The target is a peptidyl-prolyl cis-trans isomerase from Rhodothermales.

Target sequence: MRKSLFLLPLLLLFAACDATDSDVASANSTVTVNYTGTLEDGTVFDQAQGATFNLAQTIPGFRDGVAGMRIGEQRTFVVPPEQGYGAQGVPGTIPPNATLTFEVELVDVL

Starting nanobody (VHH), numbered sequentially along the chain: EVQLVESGGGLVQAGGSLRLSCVASGINVDIHRMAWYRQPPGNERDWVATIKGSSINYADSVKGRFTVSRDNAKNTLYLQMNSLEPEDTATYYCWDLLLDIWGQGTLVTVSS

A model of the two together, with the target as the first chain:
Amino acid sequence: MRKSLFLLPLLLLFAACDATDSDVASANSTVTVNYTGTLEDGTVFDQAQGATFNLAQTIPGFRDGVAGMRIGEQRTFVVPPEQGYGAQGVPGTIPPNATLTFEVELVDVL
Amino acid sequence: EVQLVESGGGLVQAGGSLRLSCVASGINVDIHRMAWYRQPPGNERDWVATIKGSSINYADSVKGRFTVSRDNAKNTLYLQMNSLEPEDTATYYCWDLLLDIWGQGTLVTVSS
């Protein structure tokens, strides 16, 4: 078995993906996302395509849920009320003590 | 960074009107779900209205008197306040839902 020949192609693939700062979002990254936020009853309380913002400025549950995603990844995560809108909620939109579900596609890390 | 800056507050007599502005930078007001809140002196913040796209919801206490609008070209959210009453006295804030960020606020004082 000649494993040294198979390592050369893998090294080339590995080296080719290091042309940018990162393709992985961190908790303080500026990102572009597509997302849908839903309540426990399935009601969509928010959604956007191509929304750009800094994760550090989002609600903690969203920031923590997106951190670690790679460009092109889709992720679904649950945000408990203490990492969302708490006991107050958002009248007309988010009930008090709501658990949220986000479906997110990471489009870009800027 | 994202910033929200309110303006247009001031002293007005009961029955009068004011128009508040919230100028946003770093986000697009057309895309984001945003809201107006107010904080009466010595009290908690109260919800006033929420806007997303063409969907607008108002608190019962202001419905029919207050109107939210926006100017996408100026990236600005507005609160038109009519038939003002002394209980409308508060610092008014605009707020972004997902970012959970607040402006500095603008003080509205309604005298009787």

All structures and binding effects are predictions from modelled interfaces, not measurements.

## Variant 1: Thr50Val and Leu97Lys

Binder Thr50, in CDR2, grazes target Thr93. Leu97, in CDR3, lies against target Phe45, Asp46 and Tyr85, and its backbone hydrogen-bonds to Tyr85. Carrying Thr50Val and Leu97Lys, the binder is predicted to interact far more weakly than the starting design, which remains the template (the best design so far). No reliable pose emerges. A charge beside aromatic rings may be costly, but neither change is isolated.

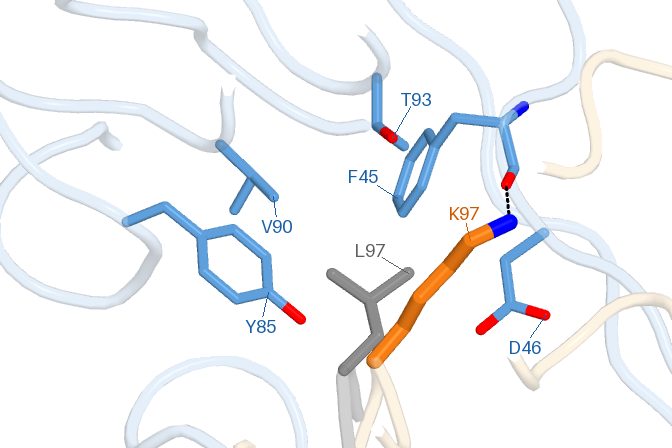
Leu97Lys near target Phe45, Asp46 and Tyr85, with the old side chain gray, the new one orange and target residues blue. Each close-up shows one of several predicted models, with close polar atoms joined by dashes; some don't hold up in repeat predictions, and the text doesn't count them.

## Variant 2: Leu98Trp and Asp100Asn

In CDR3, Leu98 sits among target Tyr35, Phe53, Phe62 and Phe102 and shares a backbone hydrogen bond with target Ile59, which binder Asp100 brushes. With Leu98Trp and Asp100Asn applied, predicted binding is greatly reduced. Trp98 stays in this aromatic pocket and hydrogen-bonds to Tyr35 but loses the Ile59 bond, while Asn100 makes no lasting contact. The indole may be too bulky, although either change could contribute.

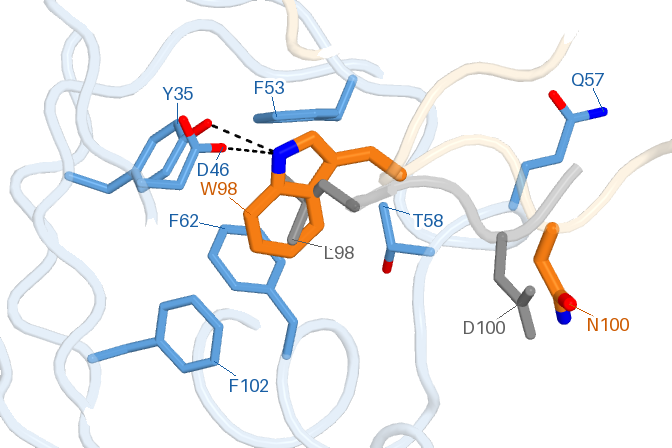
Leu98Trp and Asp100Asn with target Tyr35, Phe53, Phe62 and Phe102.

## Variant 3: Leu97Trp

Leu97Trp enlarges the side chain facing target Phe45, Asp46 and Tyr85. It is expected to give a much looser binder than the template. Trp97 keeps Tyr85 but trades the other two for target Val90, Thr93 and Ile94, and binder Leu99 leaves target Gln57 and Thr58. Accommodating the double ring plausibly disturbs the rest of CDR3.

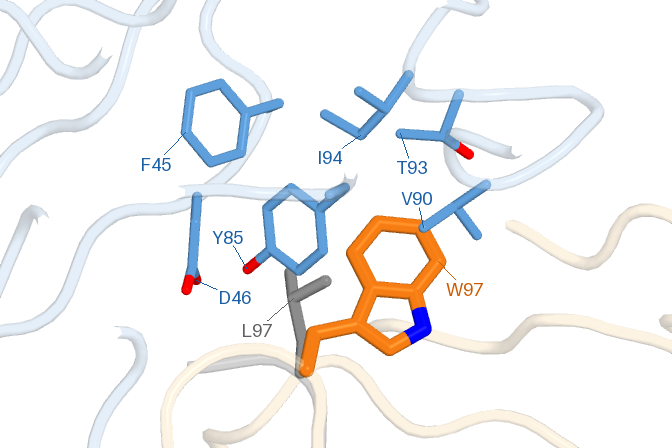
Leu97Trp with target Tyr85, Val90, Thr93 and Ile94.

## Variant 4: Leu97Tyr

The same leucine, beside target Phe45, Asp46 and Tyr85, becomes tyrosine. Following Leu97Tyr, modelled binding is essentially unaltered, and the template stays. Tyr97 retains the backbone bond to Tyr85 and rests on target Val90 and Thr93. Binder His32 and Asp100 gain hydrogen bonds to target Thr52 and Gln57, respectively. A single ring seems to fit more easily than an indole.

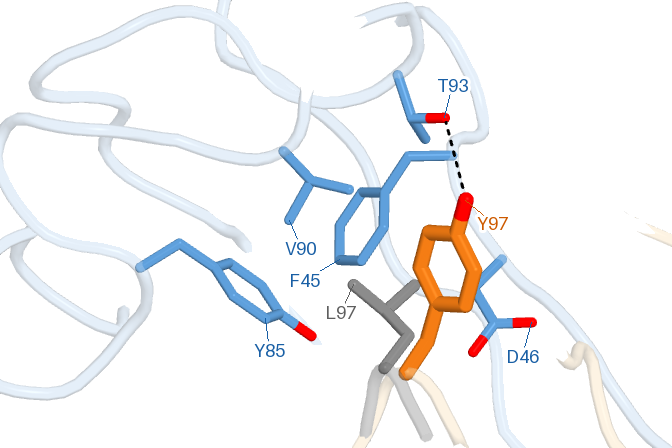
Leu97Tyr with target Tyr85, Val90 and Thr93.

## Variant 5: Leu99Glu

Leu99, in CDR3, touches target Phe53, Gln57 and Thr58. Computed affinity following Leu99Glu turns out higher, and this variant becomes the template. Glu99 keeps Phe53 and hydrogen-bonds to the backbone of target Asn54. Binder His32 also bonds to the backbone of target Thr52, and binder Ile101 meets target Gln57. This partly polar rim may reward hydrogen bonding more than hydrophobic bulk.

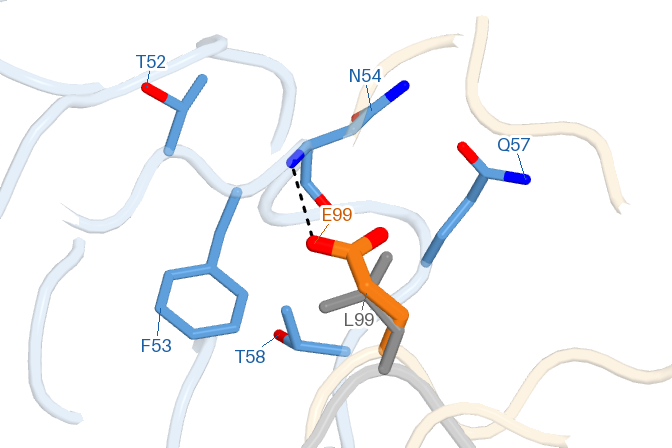
Leu99Glu with target Phe53, Asn54, Gln57 and Thr58.

## Variant 6: Leu97Pro and Leu98Tyr

Binder Leu97 now contacts target Phe45, Asp46, Tyr85 and Val90, while Leu98 fills the aromatic pocket. For Leu97Pro with Leu98Tyr, the prediction is far worse. The binder cannot be placed with confidence, so contacts offer no explanation. Proline might constrain the loop and tyrosine might crowd the pocket.

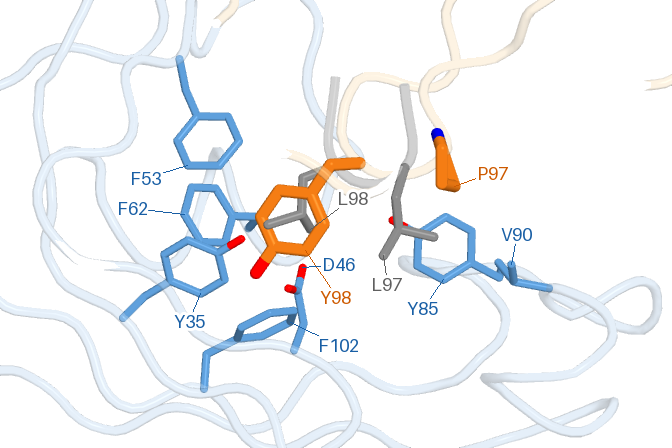
Leu97Pro and Leu98Tyr with target Tyr35, Phe53, Tyr85 and Val90.

## Variant 7: Ile31Leu and Asn57Lys

Ile31, in CDR1, rests on target Ala51, whereas Asn57, in CDR2, has no stable target partner. Carrying Ile31Leu and Asn57Lys, the binder forms a stronger predicted interaction, and both changes join the template. Leu31 keeps Ala51, and Lys57 lies against target Gly92 and hydrogen-bonds to its backbone. Lysine's longer reach is a plausible benefit, but the two effects cannot be separated.

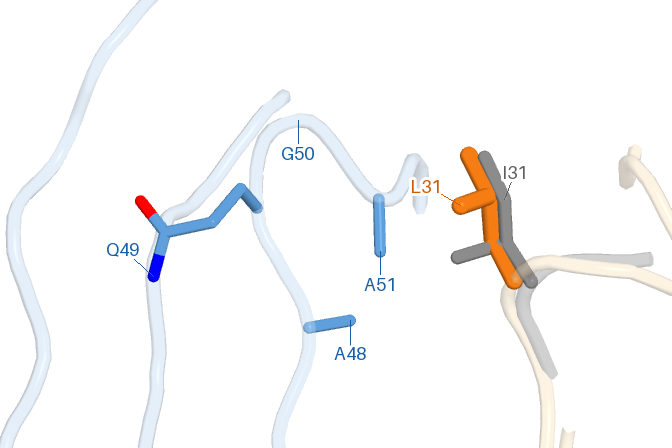
Ile31Leu with target Ala48, Gln49, Gly50 and Ala51.

## Variant 8: Leu98Lys

Binder Leu98 is enclosed by target Tyr35, Phe53, Ile59, Phe62 and Phe102. With Leu98Lys applied, binding is expected to fall sharply. The model settles on no dependable pose, probably because burying a charged amine among these nonpolar groups costs too much hydration.

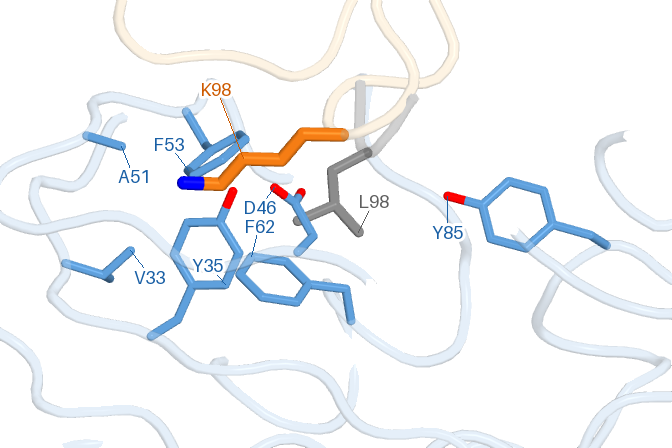
Leu98Lys laid onto the template's pose, with target Tyr35, Phe53 and Phe62.

## Variant 9: Leu98Ile

Leu98Ile moves the branch point of the side chain in that same aromatic pocket. The modelled binder is neither appreciably tighter nor looser, and the template keeps leucine. Ile98 preserves the aromatic contacts and the backbone bond to target Ile59, while its packing moves from Ile59 to target Thr58. Similar size and hydrophobicity apparently suffice.

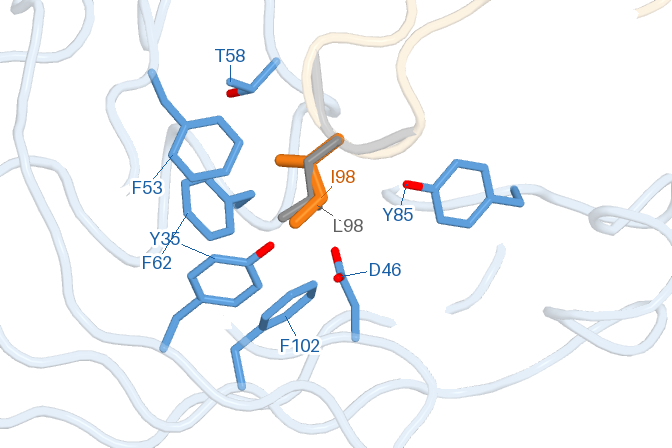
Leu98Ile with target Tyr35, Phe53, Thr58, Phe62 and Phe102.

## Variant 10: Leu97Asn

Binder Leu97 covers target Phe45, Asp46, Tyr85 and Val90. Following Leu97Asn, predicted binding is greatly reduced. Asn97 hydrogen-bonds to Asp46 and keeps the backbone bond to Tyr85, but its packing disappears. The pose shifts, and binder Trp47 and Trp95 part from target Pro91 and Tyr85, respectively. A small amide seems a poor substitute for nonpolar surface here.

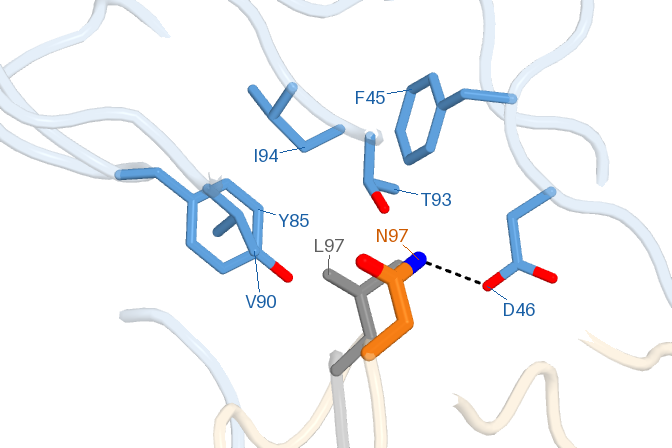
Leu97Asn with target Phe45, Asp46, Tyr85 and Val90.

## Variant 11: Ile27Tyr and Leu98Tyr

Ile27, in CDR1, only skims target Thr52, while binder Leu98 occupies the aromatic pocket. Computed affinity following Ile27Tyr and Leu98Tyr turns out lower. Tyr27 remains peripheral. Tyr98 hydrogen-bonds to target Asp46 and keeps its backbone bond, but no longer packs against target Ile59 or Phe62. A poorer pocket fit is the likelier cause, though an effect of Tyr27 is not excluded.

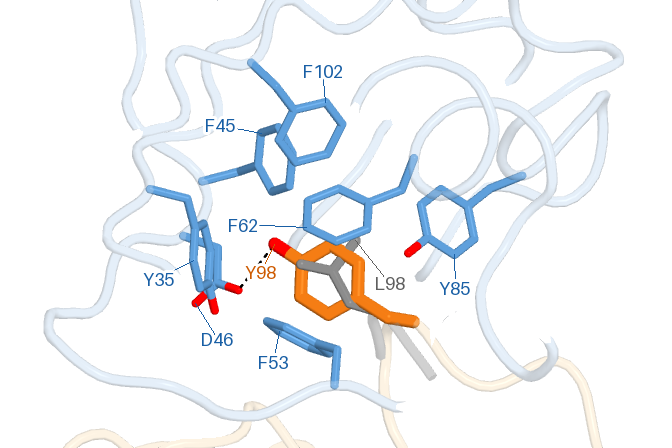
Leu98Tyr with target Tyr35, Asp46, Phe53, Phe62 and Phe102.

## Variant 12: His32Tyr

His32, in CDR1, touches target Phe53 and hydrogen-bonds to the backbone of target Thr52. For His32Tyr, the predicted outcome is far worse. Tyr32 keeps both interactions and adds packing against target Ala51 and Thr52. However, binder Glu99 loses its bond to target Asn54, and binder Leu97 and Asp100 leave target Val90 and Ile59, respectively. The larger ring may unseat CDR3.

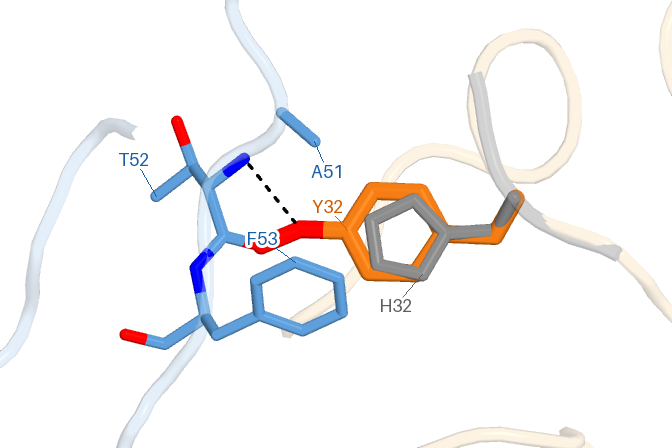
His32Tyr with target Ala51, Thr52 and Phe53.

## Variant 13: Arg33Tyr

Arg33, in CDR1, forms a salt bridge with target Asp46 and a hydrogen bond to the backbone of target Phe45. Arg33Tyr is predicted to make the binder much looser. Tyr33 lies instead against target Tyr85, Val90, Thr93 and Ile94, in a shifted pose that separates binder Val2 from target Gln57 and binder Leu31 from target Ala51. The lost polar anchor probably helps orient the nanobody.

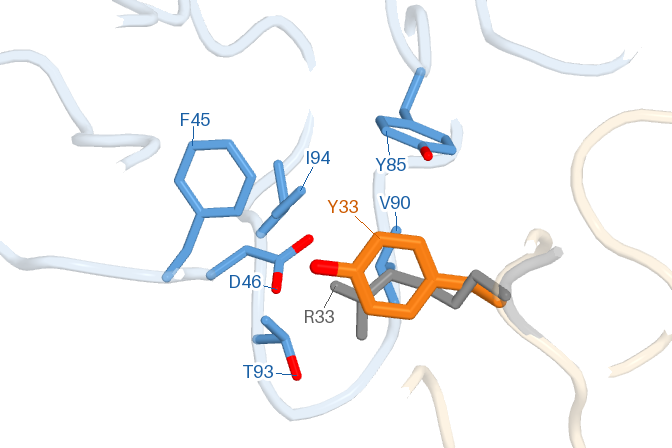
Arg33Tyr, with the old binder laid onto the new pose, near target Phe45, Asp46, Tyr85 and Val90.

## Variant 14: Glu99Gly

Binder Glu99 contacts target Phe53 and bonds to the backbone of target Asn54. Following Glu99Gly, modelled binding is greatly enhanced, and the change enters the template. Gly99 forms a main-chain hydrogen bond with target Thr58, which binder Asp100 now touches, and the Leu98 backbone bonds to target Tyr85. Glycine's small size and flexibility may let the loop seat more closely, outweighing Leu97's departure from target Phe45 and Asp46.

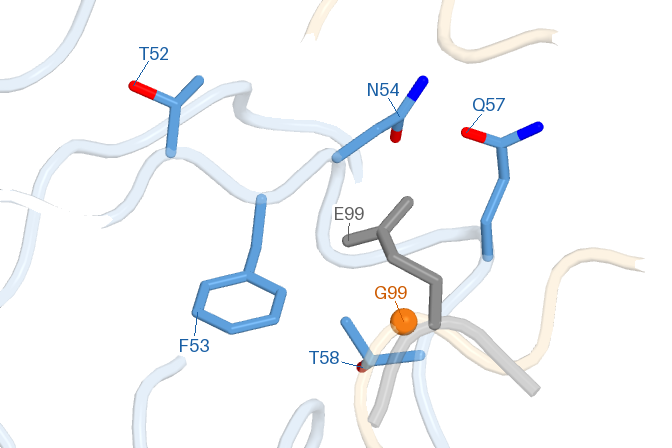
Glu99Gly with target Phe53, Asn54, Gln57 and Thr58.

## Variant 15: Lys57Arg and Asp100Glu

Binder Lys57 bonds to target Gly92, and binder Asp100 rests on target Thr58 and Ile59. Predicted affinity following Lys57Arg and Asp100Glu turns out lower. Arg57 reproduces lysine's contacts, but Glu100 keeps only Ile59. The newly gained backbone bonds of Leu98 and Gly99 vanish, as does the Arg33 salt bridge. Both changes conserve charge, so size or shape may matter, at either position.

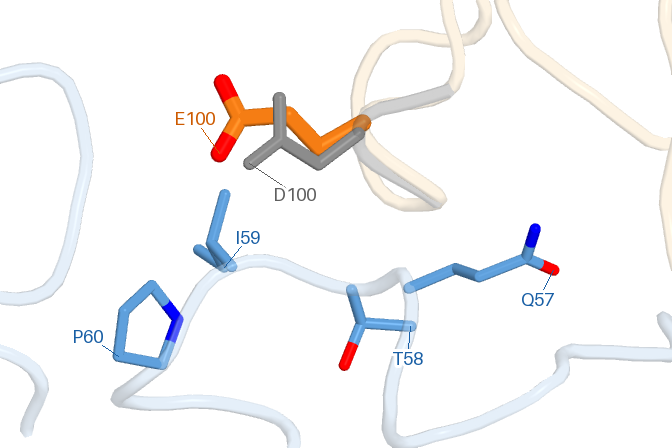
Asp100Glu with target Gln57, Thr58, Ile59 and Pro60.

## Variant 16: Arg33His

Binder Arg33 still pairs with target Asp46 and the backbone of target Phe45. For Arg33His, the prediction is little difference, and the template retains arginine. His33 keeps the Phe45 bond and touches Asp46 without a salt bridge. Given the tyrosine result, the hydrogen bond may matter more than the charge.

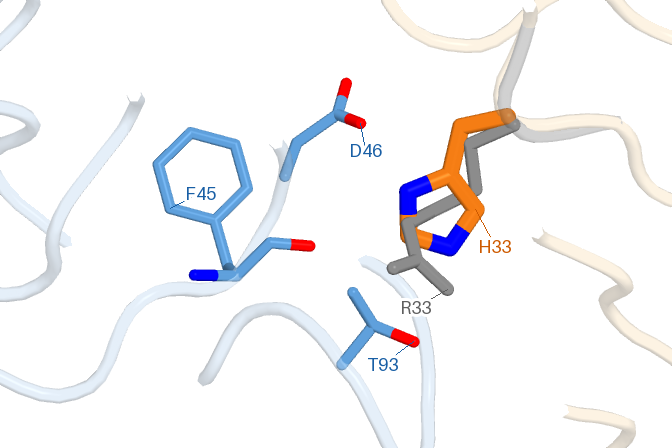
Arg33His with target Phe45, Asp46 and Thr93.

## Variant 17: Ser54Gly and Gly99Leu

Ser54, in CDR2, makes no persistent target contact, while binder Gly99 bonds to the backbone of target Thr58. Carrying Ser54Gly and Gly99Leu, the binder forms a far weaker modelled interaction. Gly54 remains unengaged. Leu99 touches target Phe53, Gln57 and Thr58, but the Thr58 bond is lost, along with that between Leu98 and target Tyr85. These contacts implicate position 99, although this pair alone cannot establish it.

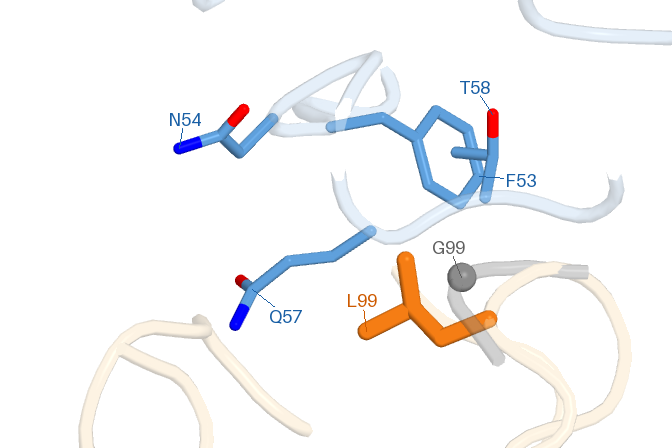
Gly99Leu with target Phe53, Asn54, Gln57 and Thr58.

## Variant 18: Gly99Leu

Here only the glycine bonded to target Thr58 changes. With Gly99Leu applied, predicted binding is greatly reduced. Leu99 rests on target Gln57, and the same backbone bonds disappear. Leucine is therefore enough to cause the drop without Ser54Gly, probably by holding the loop away from the target backbone.

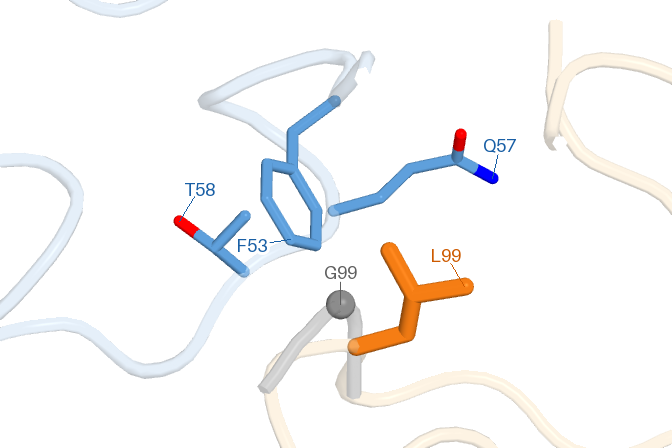
Gly99Leu with target Phe53, Gln57 and Thr58.

## Final design

The best design is variant 14, which differs from the start by Ile31Leu, Asn57Lys and Leu99Gly. It is predicted to bind far better, with a confidently modelled interface.

Final sequence: EVQLVESGGGLVQAGGSLRLSCVASGINVDLHRMAWYRQPPGNERDWVATIKGSSIKYADSVKGRFTVSRDNAKNTLYLQMNSLEPEDTATYYCWDLLGDIWGQGTLVTVSS

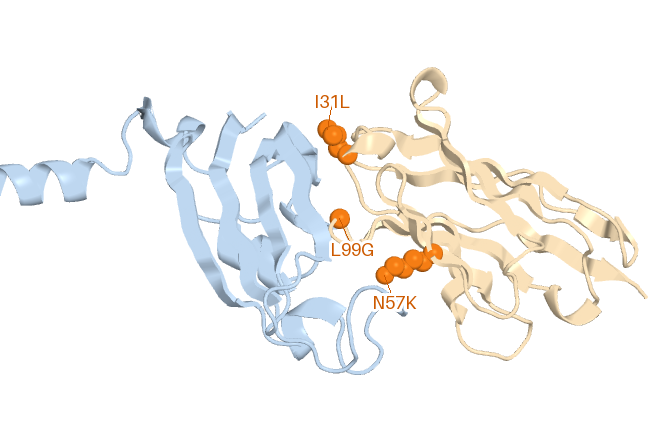
The final complex, with the target pale blue, the binder pale orange and side chains that differ from the start as orange spheres.

The predictions favor an interface centered on CDR3. Binder position 98 suits leucine or isoleucine in the pocket of target Tyr35, Phe53, Phe62 and Phe102. Position 97 accepts leucine or tyrosine beside target Tyr85 and Val90. At position 99, glycine, which bonds to the backbone of target Thr58, outperforms glutamate, and both outperform leucine.

Around this core, the models favor histidine at binder position 32 and, at 33, an arginine or histidine that bonds to the backbone of target Phe45. Binder Leu31 and Lys57 are favored as a pair, and the unchanged Lys52 supplies a salt bridge to target Asp46.

The predictions argue against tryptophan or asparagine at 97, lysine at 98, leucine at 99 and tyrosine at 32 or 33. Lysine or proline at 97, aromatic rings at 98 and replacements of Asp100 also fare poorly, though only ever tested alongside another change. Added side-chain contacts appear best avoided where they cost CDR3 its close fit and backbone hydrogen bonds.